# Review of an antibody Fv designed against a Microbacterium PqqD family protein

Target, the PqqD family protein: MSIGVAPSVGVEIADDAVYAAALPDGPIIVLRDSAQLIWQEAVGRERDQAIAAIAGLTGEAEGAISGPFHAFVDELVALGLLRED

Starting Fv, heavy and light variable domains: VH: QVQLVQSGGEVKKPGASVKVSCKASGYTFSEYPISWVRQAPGQGLEWMGWILDALRKTNYEQKFQGRVTMTTDTSTGTAYMELRSLTSDDTAVYYCARDHESDDGIDYHGILGVWGQGTTVTVSS VL: DIQLTQSPDSLAVSLGERATINCKSSQSLSYGTSQKQFLAWYQQKPGQPPKLLIYWASTRQSGVPDRFSGSGSGTDFTLTISSLQAEDVAVYYCQQYLSDPLTFGGGTKVDIK

Here is the predicted structure of the unmutated complex.
Amino acid sequence: MSIGVAPSVGVEIADDAVYAAALPDGPIIVLRDSAQLIWQEAVGRERDQAIAAIAGLTGEAEGAISGPFHAFVDELVALGLLRED
Amino acid sequence: QVQLVQSGGEVKKPGASVKVSCKASGYTFSEYPISWVRQAPGQGLEWMGWILDALRKTNYEQKFQGRVTMTTDTSTGTAYMELRSLTSDDTAVYYCARDHESDDGIDYHGILGVWGQGTTVTVSS
Amino acid sequence: DIQLTQSPDSLAVSLGERATINCKSSQSLSYGTSQKQFLAWYQQKPGQPPKLLIYWASTRQSGVPDRFSGSGSGTDFTLTISSLQAEDVAVYYCQQYLSDPLTFGGGTKVDIK
């Protein structure tokens, strides 16, 4: 299942952050640092593929990434900002 | 150390405008929304809107649409709030506030973690 | 718009006793299937700006004494000061951040009895 931006979510990508909001009046979040990286590598990929991509970019072991990665995606899906197809 | 330092108090006549400044330091100014909140004497807190420098975006509370303009100067890290067509009902302390910053890089807008000292605006004839 | 109603408007509590402040929202402050509650509490002492105490209904901001605790979910929330100190004399505000416009409760003034 591939991770995508949920319907009716606005996303703005700046140099050092991702800004996401459930339109029109839902929660607004700002993603920086590792959270920004997780978002950018997750959208358009399956979870395992995104974890592998992050590991390649950071040099971190996949085992160290997977827990935080799954927690991140699970919460944003719960907030209706991400979906999995 | 994150700080928000506001301009000094002002006395205005009805019909005039006021522009309050909020000088930010200790963080990357452009990345965090700045909210403006006012408090009339003896009253509660009233959110007026926010501005986000990085996206050049504002969102104003409906009550202030058409009377308020929020701007930033990125080079100085300063936010401004201008309120036009003042009446005595606009007498208040005006605060700027920045969103709370988390340790995990996931920040939710609207948790007002850092506040300026406030700027008293008095509107009298 | 989400309205927040605080009660009581004021209360007087003896030093060392418990103070309890209630905040009721006109609609649930959760979103989607998340367990997060989009509610914050602020303390404001005379002549000072508000200070963030609690967010997510129950998470204490760094530096806030553990005598301050928050609880509640959905529409009903409580701030508790377990043992009131002299420096806790202030006005307390709840605030929702689920959606713009951000809105505050009317405030609760806490005094020493």

The site combined strands carrying target Tyr19 and Ile28 to Leu31, loops carrying Asp16, Asp25 and Arg32, and helices carrying Ala35, Phe72, Glu75 and Leu79. CDR-H3 formed backbone hydrogen bonds along the Ile28 strand, CDR-H1 and CDR-H2 met Tyr19, and the light chain lay against Pro27 and Leu79.

The prefixes H: and L: mark the binder's heavy and light chains, each numbered sequentially; unprefixed residues belong to the target. Every structure and binding effect here was predicted, and none was measured. Each trial was compared with the reference, meaning the best design up to that point.

## 1. H:p.Tyr108Phe / L:p.Asp100Arg

H:Tyr108 in CDR-H3 packed against Ile29 and Leu79, while L:Asp100 in CDR-L3 only grazed Asp25 and Ile28. The predicted effect was positive, and both mutations entered the reference. H:Phe108 kept the same hydrophobic partners. L:Arg100 packed against Asp25 and Ile28 and hydrogen-bonded to the backbones of Asp25 and Gly26. A long, positive side chain plausibly suited this acidic loop, although neither mutation was tested alone.

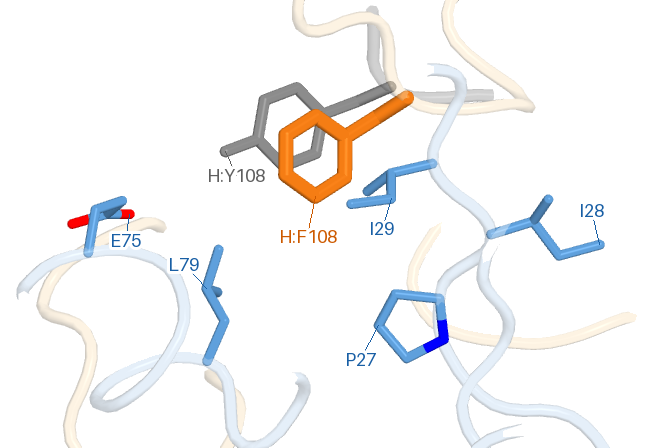
H:p.Tyr108Phe near Ile29 and Leu79, with the old side chain gray, the new one orange and target residues blue. Only one of the repeated predictions is pictured each time, with dashes for its possible hydrogen bonds; the text follows the consensus of the predictions, so the two can differ.

## 2. H:p.Phe108Leu / L:p.Ser99Val

H:Phe108 rested on Ile29 and Leu79; L:Ser99 in CDR-L3 brushed Asp25. By the model, this pair was less likely to bind and was dropped. H:Leu108 reached only Ile29, L:Val99 remained peripheral, and H:Glu31 lost its bonds to Arg32. The cost could not be assigned to either mutation.

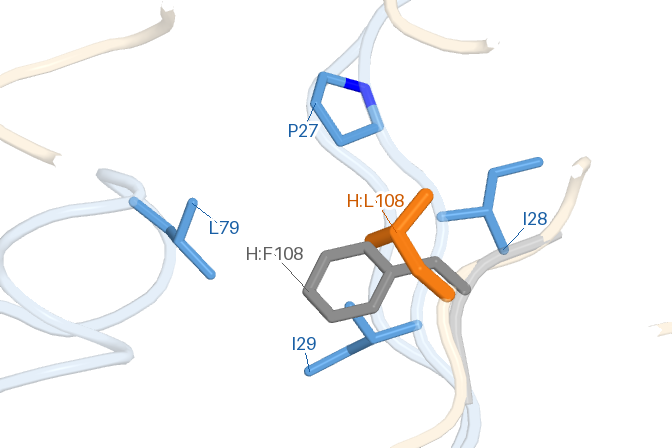
H:p.Phe108Leu with Ile29 and Leu79.

## 3. L:p.Ser99Arg / L:p.Arg100Tyr

L:Ser99 had little contact with Asp25, whereas L:Arg100 engaged Asp25, Gly26 and Ile28. The predicted effect was negative, leaving the reference unchanged. L:Arg99 formed a salt bridge with Asp25, but L:Tyr100 packed only against Pro27, which L:Tyr31 released along with Ala22. The new charge pair apparently did not repay the lost hydrogen bonds and packing.

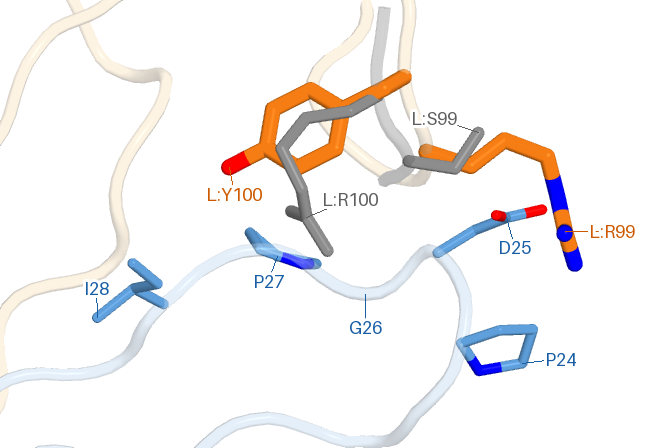
L:p.Ser99Arg / L:p.Arg100Tyr beside the stretch from Pro24 to Ile28.

## 4. H:p.Leu55Arg / H:p.Gly105Tyr

H:Leu55 in CDR-H2 lay against Glu12 and Tyr19, and H:Gly105 in CDR-H3 shared a backbone hydrogen bond with Arg32. The model rated this design far less likely to bind, so it was discarded. H:Arg55 kept Tyr19 but formed no salt bridge with Glu12. H:Tyr105 traded the backbone bond for contact with Ala35, which H:Ile106 lost. Either substitution may have fitted poorly.

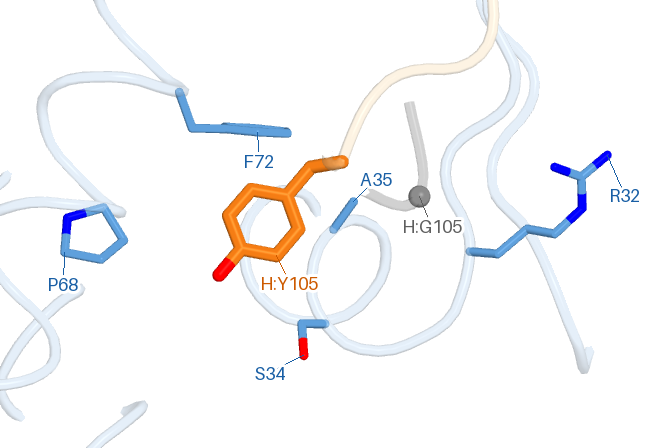
H:p.Gly105Tyr with Arg32, Ala35 and Phe72.

## 5. H:p.Glu31Thr

H:Glu31 in CDR-H1 made backbone hydrogen bonds to Tyr19 and Arg32 and a salt bridge with Arg32, and sat near the like-charged Asp16. With threonine the design was more likely to bind, by the model, and became the reference. H:Thr31 kept the Tyr19 bond and packed against Arg32, which also gained contacts from H:Tyr32 and H:Glu101. Relief of repulsion from Asp16 probably helped outweigh the lost salt bridge.

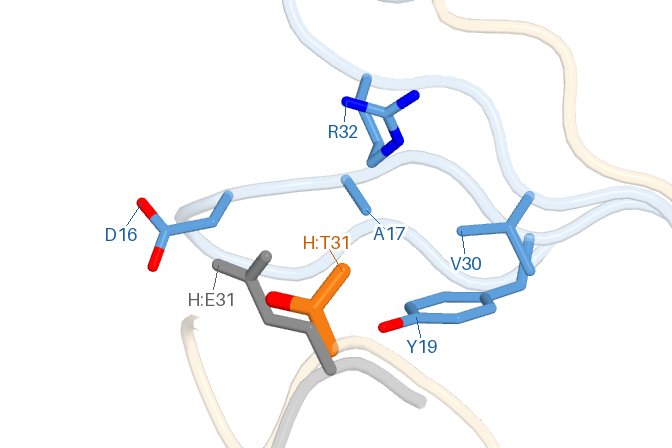
H:p.Glu31Thr among Asp16, Tyr19 and Arg32.

## 6. H:p.Asp107Tyr

H:Asp107 in CDR-H3 paired its backbone with Val30 and its carboxylate with Arg32. The predicted effect was strongly negative, and aspartate stayed. H:Tyr107 preserved the backbone bond and packed against Val30, but the salt bridge vanished, as did Arg32 contacts from H:Glu101 and H:Ser102. This single mutation suggested that the negative charge helped hold Arg32 against the loop.

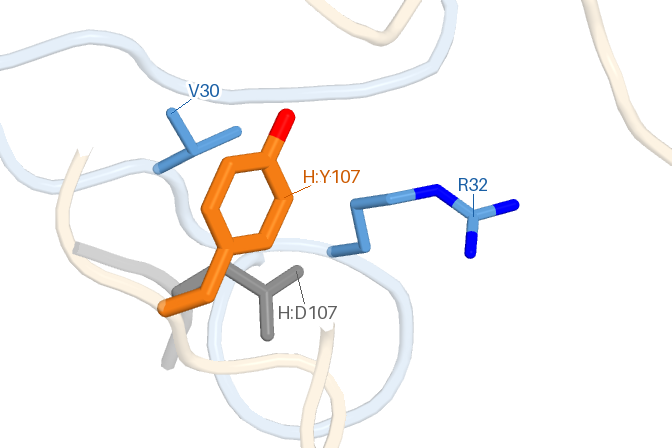
H:p.Asp107Tyr with Val30 and Arg32.

## 7. H:p.Leu52Met / H:p.Ser102Pro

H:Leu52 in CDR-H2 touched Tyr19, and H:Ser102 in CDR-H3 made a backbone hydrogen bond to Arg32. Together the mutations made binding less likely in the model, and neither was kept. H:Met52 still met Tyr19, but H:Pro102 had no stable contact, and H:Glu101 and H:Gly105 lost their bonds to Arg32. Proline, which is rigid and lacks an amide hydrogen, may have disturbed the loop.

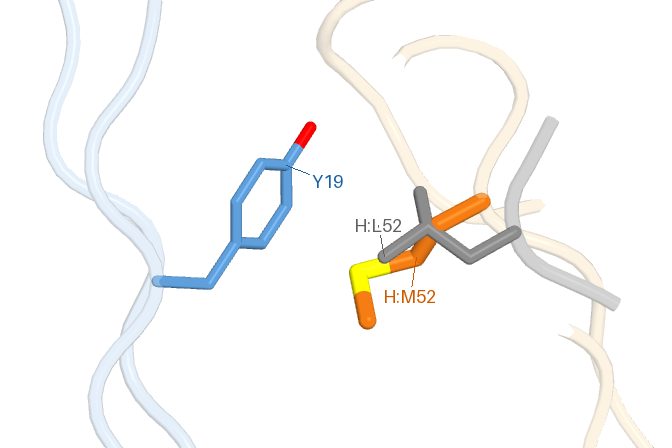
H:p.Leu52Met next to Tyr19.

## 8. H:p.Ser102Arg / H:p.Gly105Asp

Both original residues hydrogen-bonded to Arg32 through the backbone. The predicted effect was negative, and the reference stood. H:Arg102 formed a salt bridge with Glu75, while H:Asp105 kept the backbone bond and added hydrogen bonds to Ser34. However, H:Asp105 sat near Asp33, and H:Glu101 lost its salt bridge with Arg32. Repulsion and the cost of stripping water from charged groups may have outweighed the gains.

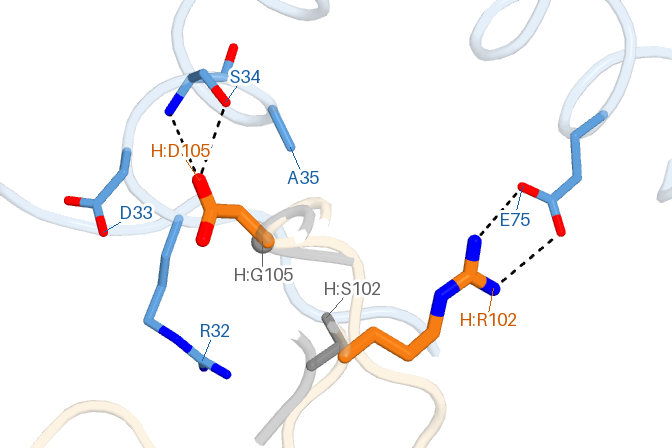
H:p.Ser102Arg / H:p.Gly105Asp with Arg32, Asp33, Ser34 and Glu75.

## 9. H:p.Thr31Gly / L:p.Arg100Gln

H:Thr31 contacted Tyr19 and Arg32; L:Arg100 bonded to the Gly26 backbone and leaned on Ile28. This variant was less likely to bind, by the model, and was set aside. H:Gly31 made backbone bonds to Tyr19 and Arg32 but had no side chain to pack, and L:Gln100 merely skimmed Ile28. Shortening both residues plausibly loosened the fit.

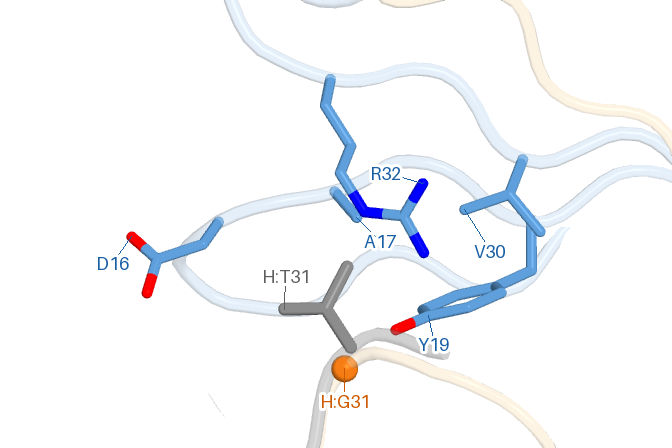
H:p.Thr31Gly with Asp16, Tyr19 and Arg32.

## 10. H:p.Glu101Trp / H:p.Gly105Ser

In CDR-H3, H:Glu101 packed against Arg32 and formed a salt bridge with it, while H:Gly105 bonded to its backbone. A large negative effect was predicted, so both mutations were dropped. H:Ser105 retained its bond and added Ala35, but H:Trp101 hardly reached Arg32. Exchanging a complementary charge for a bulky ring was a plausible cause, though it was not isolated.

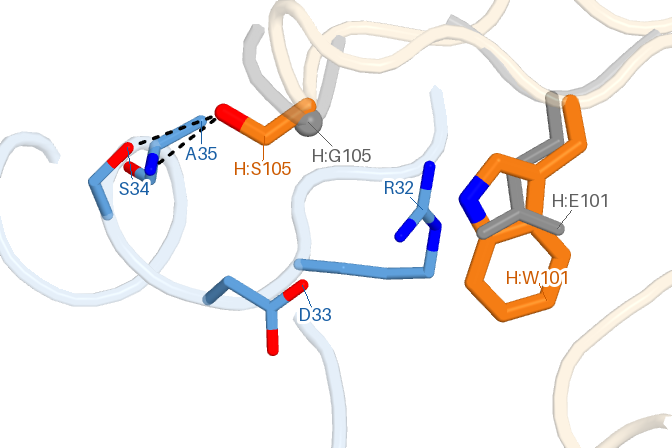
H:p.Glu101Trp / H:p.Gly105Ser alongside Arg32 to Ala35.

## 11. H:p.Leu52Tyr / L:p.Phe38Thr

H:Leu52 packed against Tyr19, and L:Phe38 in CDR-L1 covered Pro27 and Leu79. The model judged the result less likely to bind, and it was not retained. H:Tyr52 extended to Ile28 and Val30, but L:Thr38 made no lasting contact and L:Ser34 lost its backbone bond with Ala78. Weaker light-chain packing may have exceeded the heavy chain's gain.

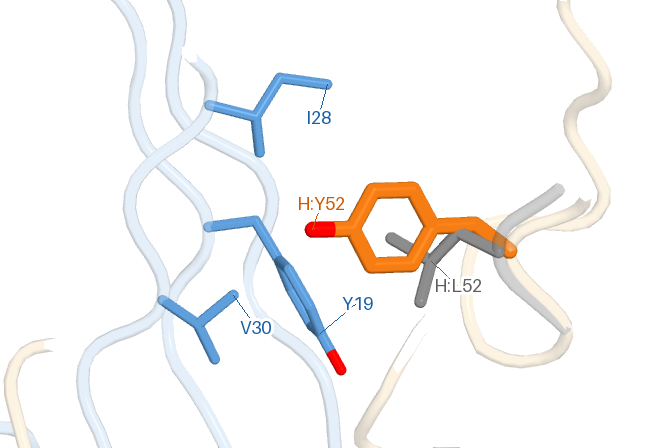
H:p.Leu52Tyr with Tyr19, Ile28 and Val30.

## 12. H:p.Gly105Pro / L:p.Arg100Trp

H:Gly105 and L:Arg100 hydrogen-bonded to the backbones of Arg32 and Gly26, respectively. The pair was far less likely to bind, by the model, and the reference held. Both bonds disappeared: H:Pro105 only brushed Leu31 and Ala35, and L:Trp100 kept just the Ile28 contact. Little packing replaced them at these positions, and proline may also have strained CDR-H3.

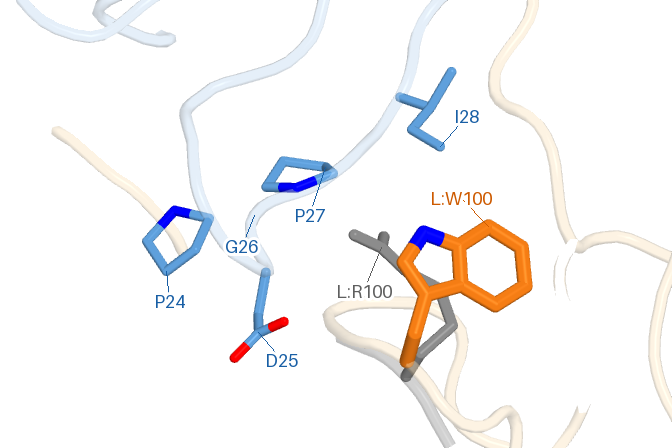
L:p.Arg100Trp with Asp25, Gly26 and Ile28.

## 13. L:p.Tyr31Lys / L:p.Leu98Val

L:Tyr31 in CDR-L1 spanned Ala22, Pro27 and Leu79, and L:Leu98 in CDR-L3 touched Pro27. The predicted effect was about neutral, so the reference was kept. L:Lys31 still met Pro27 and Leu79, while L:Val98 only grazed Asp25 to Pro27. Lysine's aliphatic stem may have supplied enough of the ring's packing.

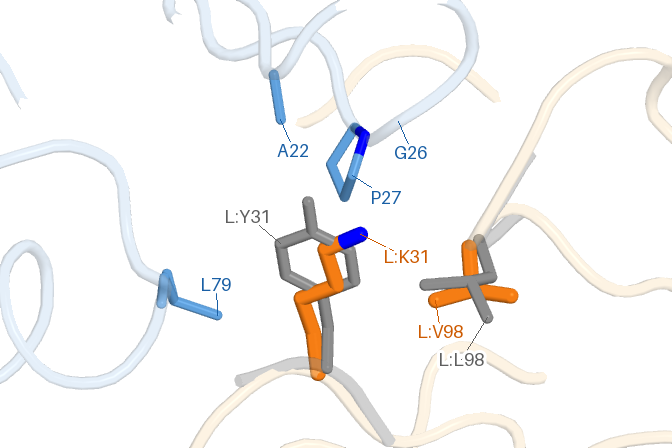
L:p.Tyr31Lys / L:p.Leu98Val with Ala22, Pro27 and Leu79.

## 14. H:p.Ile106Val / H:p.Phe108Val

H:Ile106 in CDR-H3 sat against Leu31 and Phe72, and H:Phe108 against Ile29 and Leu79. Predicted binding was essentially unchanged, and the valines were not adopted. H:Val106 kept both partners, whereas H:Val108 lost Leu79. Leucine had lost the same contact in trial 2, so that loss alone was unlikely to explain the earlier decline.

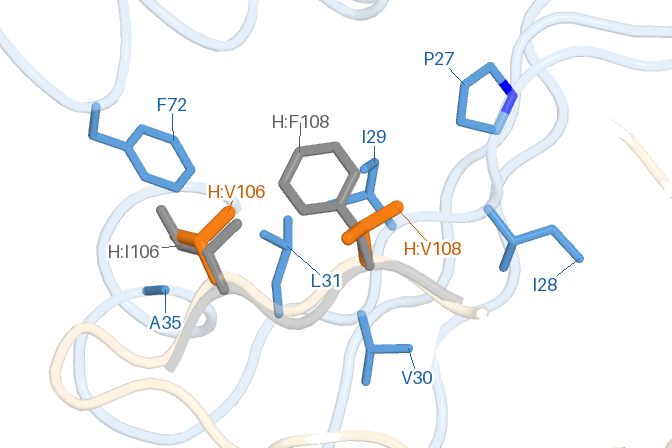
H:p.Ile106Val / H:p.Phe108Val with Ile29, Leu31 and Phe72.

## 15. H:p.Tyr32Phe / H:p.Pro33Arg

In CDR-H1, H:Tyr32 packed against Arg32 and hydrogen-bonded to it, while H:Pro33 scarcely touched Val30. The model found this design about as likely to bind as the reference, which remained. H:Phe32 kept the packing, and H:Thr31 gained hydrogen bonds to Arg32, perhaps compensating for the missing hydroxyl. H:Arg33 made only glancing contact with Tyr19, Ile28 and Val30.

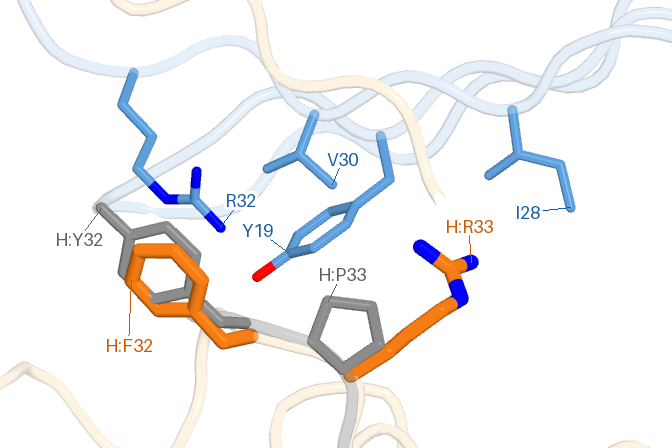
H:p.Tyr32Phe / H:p.Pro33Arg with Tyr19, Ile28, Val30 and Arg32.

## 16. H:p.Pro33Phe / H:p.Gly105Leu

H:Pro33 lay at the edge of Val30, and H:Gly105 held its backbone bond with Arg32. The predicted effect was positive, and both mutations were carried forward. H:Phe33 packed against Tyr19, Ile28 and Val30, while H:Leu105 exchanged the backbone bond for packing against Ala35 and Phe72. Covering these largely nonpolar patches probably helped, though each mutation's share was unknown. The glycine's bond evidently was not essential.

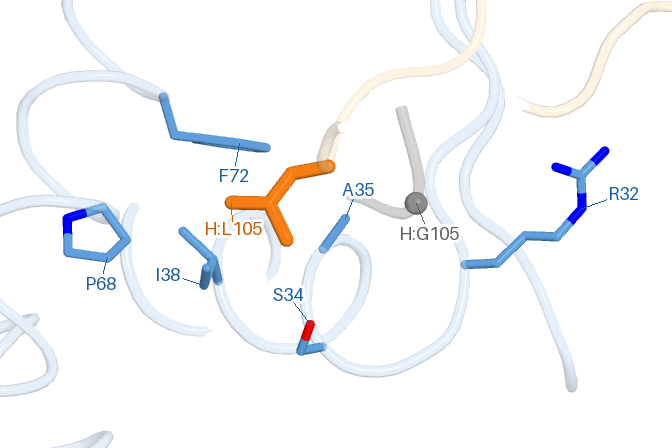
H:p.Gly105Leu with Ala35, Ile38, Pro68 and Phe72.

## 17. H:p.Ile106Tyr

H:Ile106 now nestled among Ile29, Leu31, Phe72, Glu75 and Leu76. Tyrosine made the design less likely to bind, by the model, so isoleucine stayed. H:Tyr106 kept the hydrophobic partners and hydrogen-bonded to Glu75, but H:Leu105 lost Ala35. The larger ring may have crowded a pocket that had accommodated isoleucine and valine.

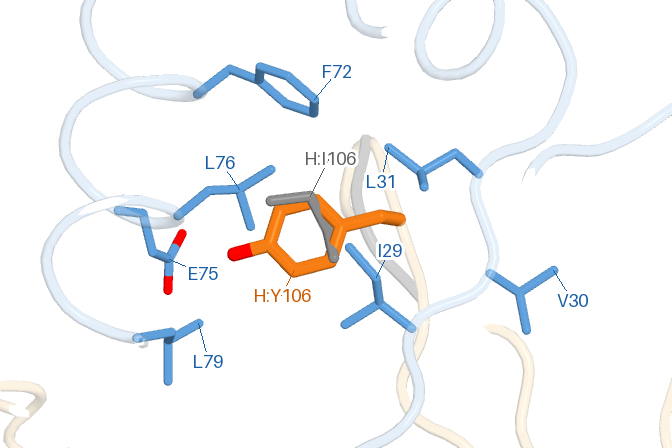
H:p.Ile106Tyr among Ile29, Leu31, Phe72, Glu75 and Leu76.

## The final design

The best design came from trial 16 and carried H:p.Glu31Thr / H:p.Pro33Phe / H:p.Gly105Leu / H:p.Tyr108Phe / L:p.Asp100Arg. By the model, it was far more likely to bind than the starting Fv, and its interface was predicted with confidence.

Final sequences: VH: QVQLVQSGGEVKKPGASVKVSCKASGYTFSTYFISWVRQAPGQGLEWMGWILDALRKTNYEQKFQGRVTMTTDTSTGTAYMELRSLTSDDTAVYYCARDHESDDLIDFHGILGVWGQGTTVTVSS VL: DIQLTQSPDSLAVSLGERATINCKSSQSLSYGTSQKQFLAWYQQKPGQPPKLLIYWASTRQSGVPDRFSGSGSGTDFTLTISSLQAEDVAVYYCQQYLSRPLTFGGGTKVDIK

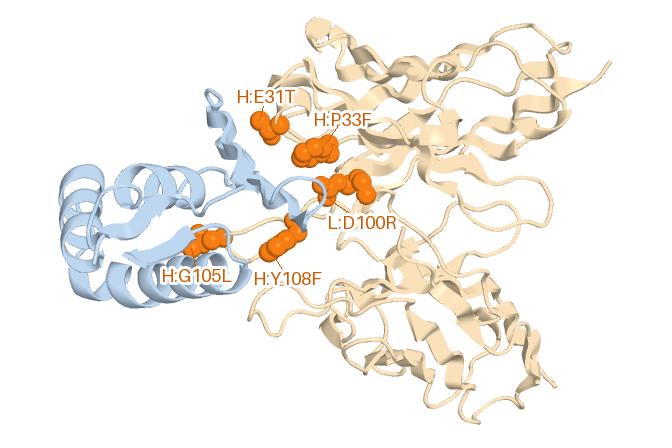
The final complex, with the target pale blue, the binder pale orange and side chains that differ from the start shown as orange spheres.

## What the predictions favored

The predictions favored a CDR-H3 that paired its backbone with Ile28 and Val30, through H:His109 and H:Asp107, and presented aspartate at H:107 to Arg32. Near Asp16, neutral threonine at H:31 was preferred to glutamate. These two side-chain preferences each rested on a single mutation.

Nonpolar packing carried much of the remaining interface. The pocket around Leu31 and Phe72 suited a branched aliphatic residue at H:106. With evidence only from paired mutations, the model favored phenylalanine at H:33 over Tyr19, Ile28 and Val30, leucine at H:105 against Ala35 and Phe72, and phenylalanine or valine at H:108 against Ile29. In the light chain, it preferred designs with phenylalanine at L:38 over Pro27 and Leu79, and arginine at L:100 reaching the Gly26 backbone.

The predictions argued against placing acids beside Asp16 or Asp33, putting proline at H:102 or H:105, and introducing large aromatics at H:101, H:106 or H:107. An added salt bridge or hydrogen bond was not enough when neighboring contacts were lost.